# Mutations in a minibinder against MoaE

The target was molybdenum cofactor biosynthesis protein MoaE from Aphanocapsa feldmannii.

Target sequence: MQPPSRLDLDLALCDRPFAPYPLLAQWSGGDWAAEAHFIGRMRGVGERGQDLQALEVEHYPGMTERMLEALAREEAARCGARRILLRHCVGQVAPGEAIVLLAVAAERRGQAIETCRRLLERLKHDAPFWKKEVGPAGQHWVRTNSGYEPSSGPLAPL

Starting binder sequence: SKLEKEKQELIRKIKLLINMVNFLLKADDDYKEELEEIKKEAEDLLEEVEAIEPMTEEQIEEGLDKVYAIKDKIEEVAKKIYQQ

Structure prediction before any mutation:
Amino acid sequence: MQPPSRLDLDLALCDRPFAPYPLLAQWSGGDWAAEAHFIGRMRGVGERGQDLQALEVEHYPGMTERMLEALAREEAARCGARRILLRHCVGQVAPGEAIVLLAVAAERRGQAIETCRRLLERLKHDAPFWKKEVGPAGQHWVRTNSGYEPSSGPLAPL
Amino acid sequence: SKLEKEKQELIRKIKLLINMVNFLLKADDDYKEELEEIKKEAEDLLEEVEAIEPMTEEQIEEGLDKVYAIKDKIEEVAKKIYQQ
């Protein structure tokens, strides 16, 4: 048994709308000099320009939480994160509402930024979230991921 | 193209199914045979989809139906493991 020493992980799935900034205000600060934050929100328009009423995010109680925890601990160990706040929606999400809040604290900015970047990619590809678009015509599974593809960092590696 | 993007997303979904099964295989020994069967089903689907070029709209729909059928099988096993 090897406990995840020095990682403070605050992870939850949210089946009701959550407010990122109050959560960050309560979480932020402490002994670590660097933080990186990311908020992902639901777009109101689907891939083909259609109006969306909601996004339905399916999850697997028990399994989802453990998979997310494993992903977070793996990336924190790889990149050197000391604290992680992770909130992810499940159930229905309305346009403009937060889908994900990720905050990472670490001793150095590269550690915080890289953990945040890598964990977001892991959530996109390895987390068991299944999304349905909900519109006037009913529900259908999202056929293409509308994710953001970040460029390499703004500067060469330090 | 639209259909090529949809094919790539279909492939991603199948790979996610395989990752979910691999996670369950590491988490539990009691359902190993069932999980290995589900994994093979997903791997066979991945091979089938990767071999079709170009995919038609109908083939993408059929592939998605199979993805969601496999997803349901994984969900049943996950419930047994995590919900007793």

All structures and changes in binding described here were computed, not measured.

## The methionine patch and the Trp130 surface

The predicted binding call for K2Q, M20L, E57Y and Y82K, relative to the starting design, was a large loss. On binder helix 3, Tyr57 gave up a salt bridge to target Arg143, and Lys82 lost the tyrosine's packing against target Gly62, Met63 and Arg66. On helix 1, Leu20 no longer reached target Met63, while Gln2 only grazed target Thr144. No single mutation could be blamed, and the starting design remained the current lead.

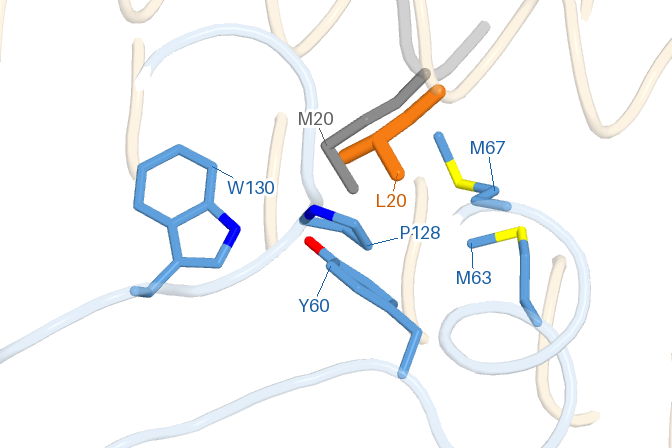
M20L near target Tyr60, Met63 and Met67, with the old side chain gray, the new one orange and target residues blue. In every panel, a dashed line is a polar contact in that particular model; the text goes by what most predictions agree on, which may be fewer bonds.

What L16K, N19D, Y68F and K71R produced was weaker predicted binding. Binder Lys16 traded much of leucine's packing for hydrogen bonds to the target backbone at Ala127 and Phe129, and Asp19 brought a like charge near target Asp126. Charge may have been costly here, since binder Phe68 and Arg71 kept their predecessors' contacts.

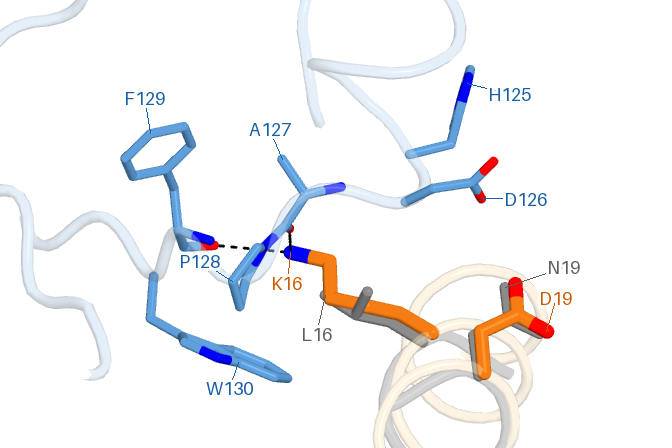
L16K and N19D beside target residues His125 to Trp130.

Following L16E, L25F and K71R, the binder was expected to bind less tightly. Its Glu16 touched target Trp130 but lost Asp126, Ala127 and Pro128, again suggesting that charge suited this position poorly. Binder Arg71 exchanged packing on target Trp141 for a hydrogen bond to the His59 backbone. Position 25 made no lasting contact before or after.

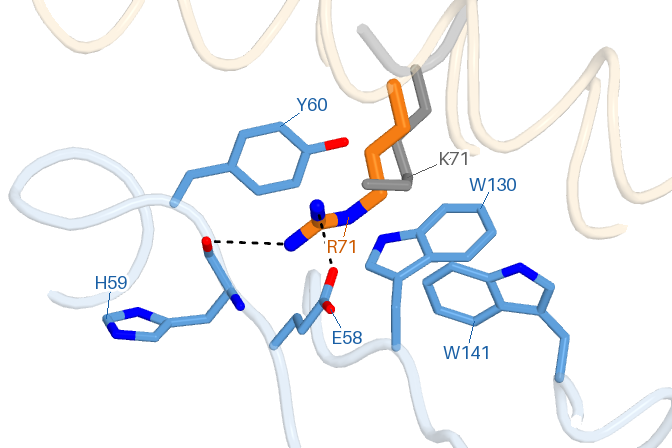
K71R with target Glu58, His59, Tyr60, Trp130 and Trp141.

The computed outcome of E6Y, L64V and E75F was no real change in binding, so the current lead stayed. Binder Phe75 removed a like charge near target Glu58 and lay against His59, Tyr60 and Trp130. However, binder Tyr6 lost a salt bridge to target Arg143, and the shorter Val64 lost its packing there. These effects may have cancelled.

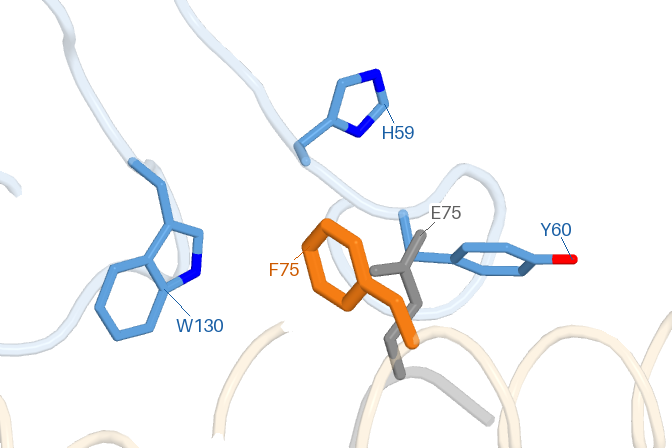
E75F with target His59, Tyr60 and Trp130.

## The Arg143 loop

The modelled binding call for E57W, E61K and Y82E was a large loss. Binder Glu57 and Glu61 had both paired with target Arg143, and Tyr82 had covered target Gly62, Met63 and Arg66. Removing these interactions plausibly hurt, but the design could not be placed reliably, leaving its new contacts unknown.

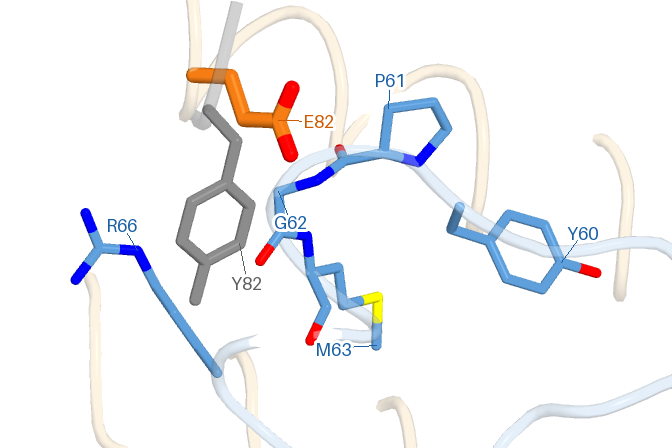
Y82E, laid onto the earlier design's pose, near target Gly62, Met63 and Arg66.

E9R and E57S produced weaker predicted binding. Binder Glu9 had rested on target Arg143 and Thr144, and Glu57 had paired with that arginine; neither replacement held a contact. The pose shifted and binder Glu6 lost its salt bridge too, suggesting that a less acidic surface suited this loop poorly.

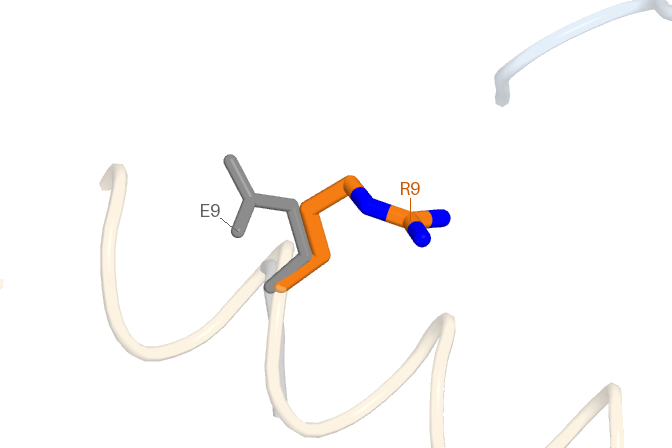
E9R, with the old binder laid onto the new pose and no target residue close enough to draw.

With E9W, F23M, E57Q and Y82F, the binder was predicted to bind less tightly. Its Met23 and Phe82 preserved the earlier packing, and Trp9 hydrogen-bonded to the backbone of target Arg143. Neutral Gln57 only brushed that arginine, while binder Arg12 and Lys13 lost hydrogen bonds to the target backbone. These polar losses may have outweighed the new bond.

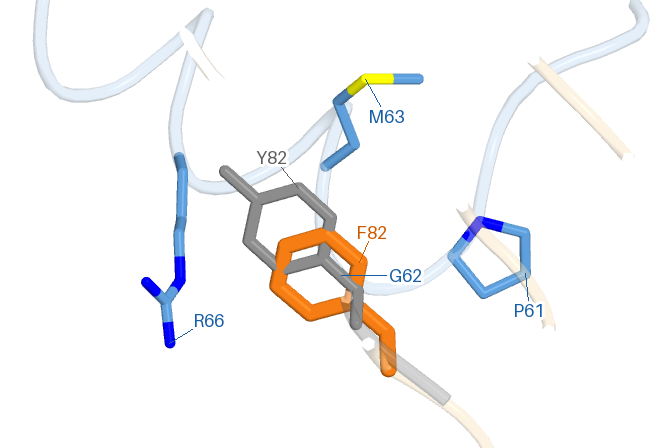
Y82F with target Pro61, Gly62, Met63 and Arg66.

The outcome of K13Y and N19H was a predicted loss of binding. Binder Tyr13, like the lysine, touched target Trp130 and hydrogen-bonded to the Val142 backbone. Binder His19 added packing against target Met67 and Asp126. The contacts did not explain the result.

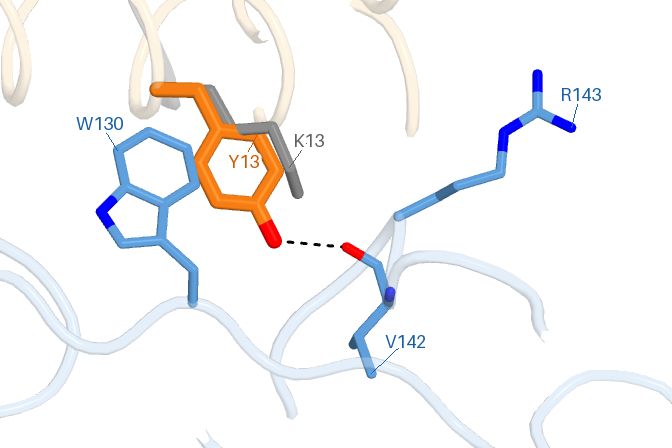
K13Y with target Trp130, Val142 and Arg143.

The computed binding call for K5E, E6Q, I60D and K71R was a loss. Binder positions 5 and 60 lost faint contacts with the target loop, and the salt bridges from positions 6 and 57 to target Arg143 both disappeared, a likely cost. Binder Arg71 gained a hydrogen bond to target Tyr60 but left Trp141.

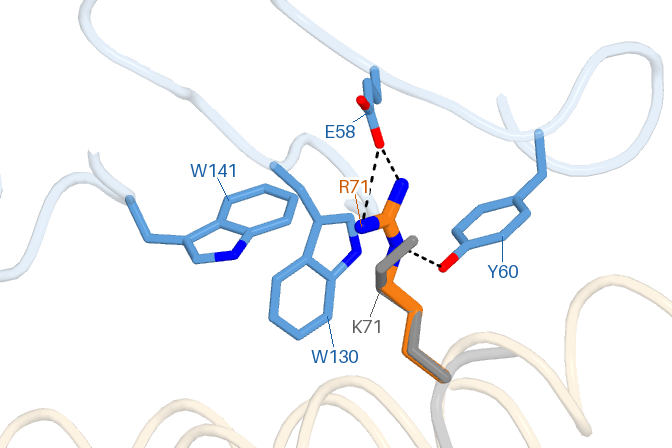
K71R with target Glu58, Tyr60, Trp130 and Trp141.

## Glu58 and the neighbouring aromatic residues

What L64F, Y68F, K71R and E75K produced was tighter predicted binding, and this design became the current lead. Binder Lys75 replaced a like charge near target Glu58 with a salt bridge, a plausible but unisolated source of the gain. Phe64 offered target Arg143 a flat ring in place of leucine, Phe68 stayed on target Trp130 and Trp141, and Arg71 still paired with target Glu58. The gain came despite lost polar contacts at binder Glu6, Arg12 and Lys13.

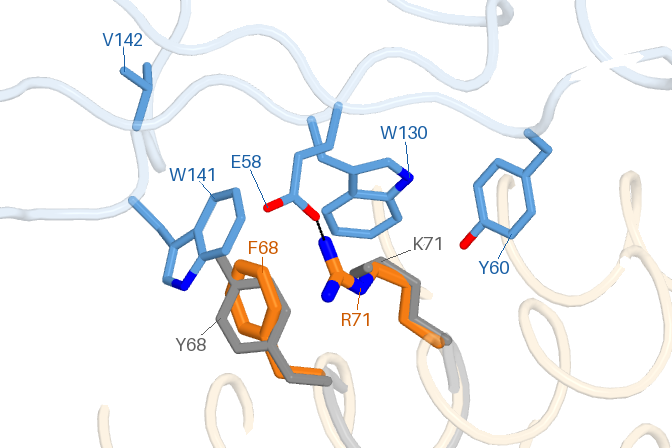
K71R and Y68F near target Glu58, Tyr60, Trp130 and Trp141.

Following E9R, L16F, L24V and E61T, the binder was expected to bind less tightly than the current lead. Its Phe16 spread across more of the target, Val24 still met target Met63, and Arg9 moved from target Thr144 to Arg143. Neutral Thr61 could not keep the salt bridge to that arginine, and binder Phe23 lost target Met63, which together may have outweighed the added packing.

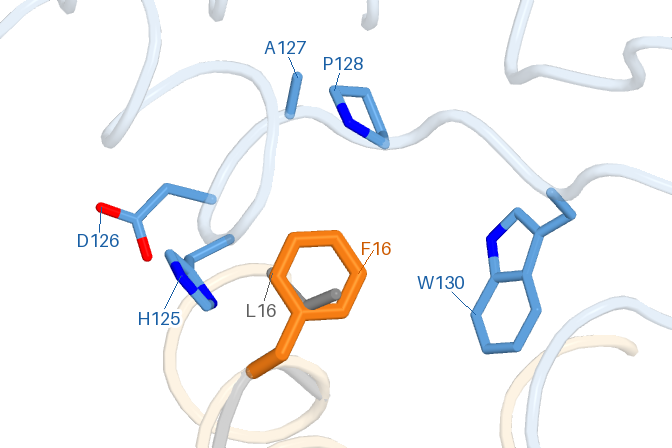
L16F near target Asp126, Pro128 and Trp130, with the old binder laid onto the new pose.

The outcome of the reversions F68Y and R71K was a predicted gain in binding. Both restored residues lay against target Trp130 and Trp141, Lys71 kept the salt bridge to target Glu58, and binder Leu16 regained target Trp130. Such similar contacts offered little explanation. This design became the current lead, carrying only L64F and E75K, so that pair sufficed to improve on the start.

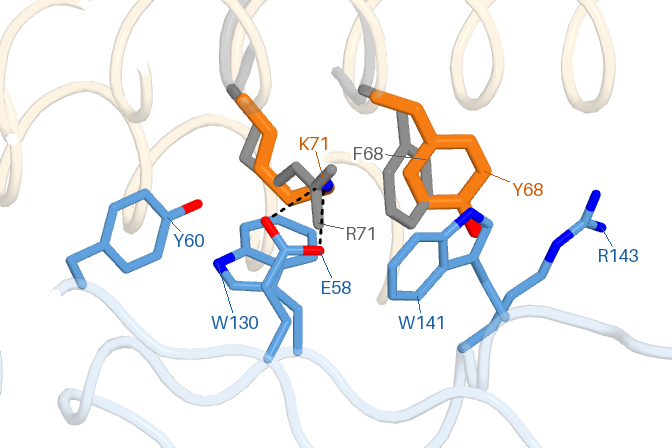
R71K and F68Y near target Glu58, Tyr60, Trp130 and Trp141.

The modelled binding call for L17K, I60L and K75R was a large loss. Binder Arg75 preserved contacts with target Glu58 and Tyr60, and Leu60 lost only a faint touch on target Arg143. Lys17 was the likelier cause: it put a charge where leucine had covered target Trp130, and neighbouring binder Leu16 lost that ring.

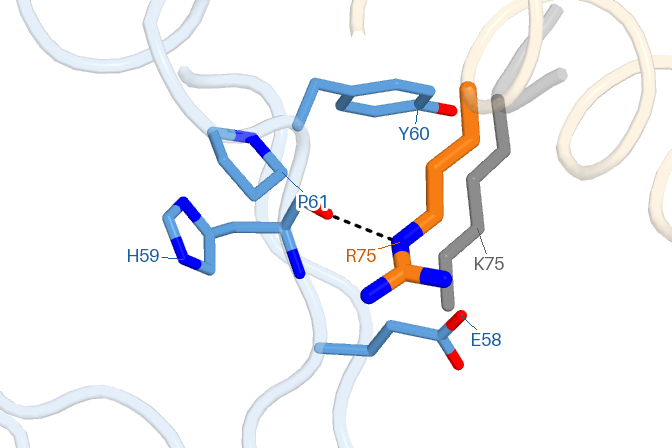
K75R with target Glu58, His59, Tyr60 and Pro61.

## The surface around Tyr60, Met63 and Met67

F23Y and K75M produced much weaker predicted binding. Binder Tyr23 kept target Met67 but lost Met63 and Arg66, perhaps because its hydroxyl fitted poorly on this largely nonpolar patch. Binder Met75 still touched target Glu58 and Tyr60 but could form no salt bridge. Either mutation could have dominated.

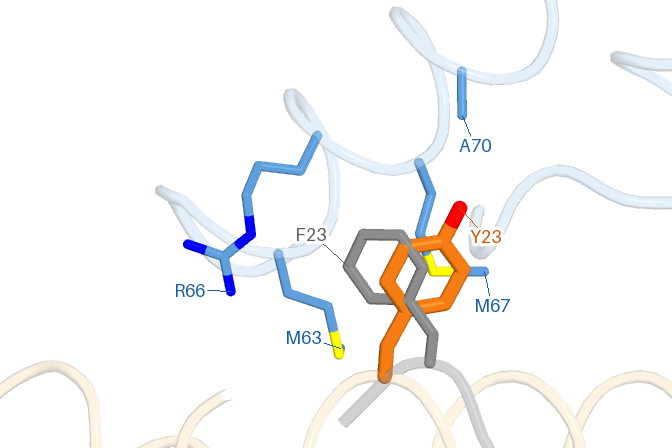
F23Y with target Met63, Arg66, Met67 and Ala70.

Following M20L, E61D and A78T, the binder was predicted to bind more tightly and became the current lead. Its Thr78 settled against target Tyr60 and Met63, which alanine had scarcely reached, and binder Ile74 also met target Tyr60. Asp61 kept the salt bridge to target Arg143, and Leu20 this time retained all of methionine's partners. Fuller packing may explain the gain, although no mutation was tested alone.

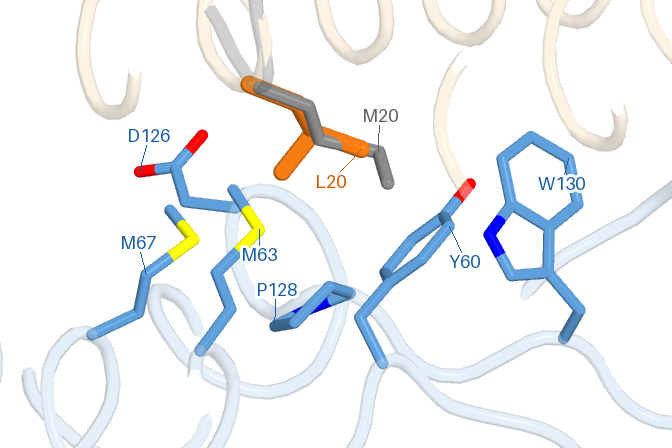
M20L near target Tyr60, Met63, Met67 and Pro128.

The computed outcome of E9T, L20W, F64D and Y68M was a large loss of binding. Binder Trp20 reached further, touching target Ala127 and Trp130 and hydrogen-bonding to the Asp126 backbone. Yet the other mutated positions lost their contacts, and binder Leu16, Leu17 and Val67 all left target Trp130. The bulky indole may have crowded them out, or the loss of the helix 3 rings may have loosened the interface.

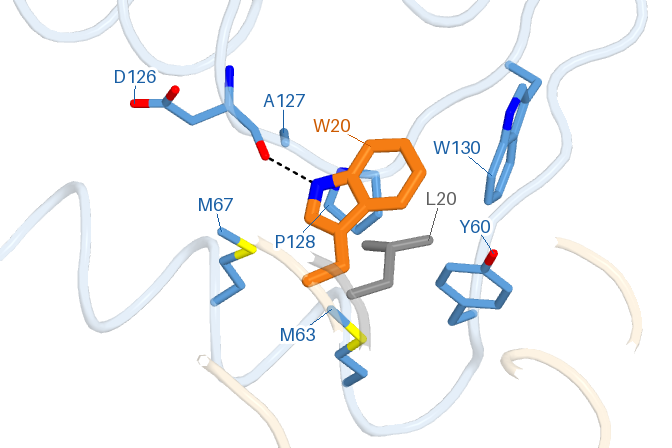
L20W near target Tyr60, Met63, Asp126 and Trp130.

## The interface as a whole

The best design carried M20L, E61D, L64F, E75K and A78T. Its interface was modelled with confidence, and its predicted binding was far better than that of the start.

Final binder sequence: SKLEKEKQELIRKIKLLINLVNFLLKADDDYKEELEEIKKEAEDLLEEVEAIEPMTEEQIDEGFDKVYAIKDKIKEVTKKIYQQ

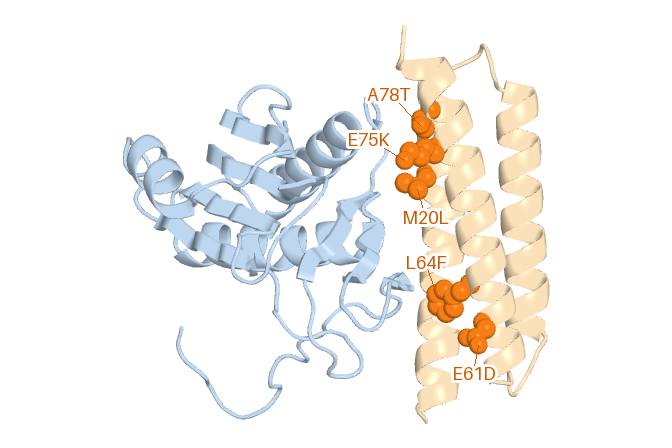
The final complex, with the target pale blue, the binder pale orange and side chains that differ from the start as orange spheres.

The predictions favored a hydrophobic centre. Binder Leu16, Leu17, Val67 and Tyr68 covered target Trp130, while binder Leu20, Phe23, Leu24, Ile74, Thr78 and Tyr82 covered the target's Tyr60, Met63 and Met67 patch. They also favored complementary charges on either side: lysines at binder positions 71 and 75 for target Glu58, and an acid at 61, alongside Phe64, for target Arg143.

Because mutations came in groups, the cautions remain inferences. The predictions disfavored designs with charge at binder positions 16, 17, 64 or 82, tryptophan at 20, or a replacement for Phe23. Every design that removed the acid at 57 or 61 also fared worse, although Glu57 was not among the final contacts. Extra contacts at one residue were generally not enough when packing or charge pairing was lost elsewhere.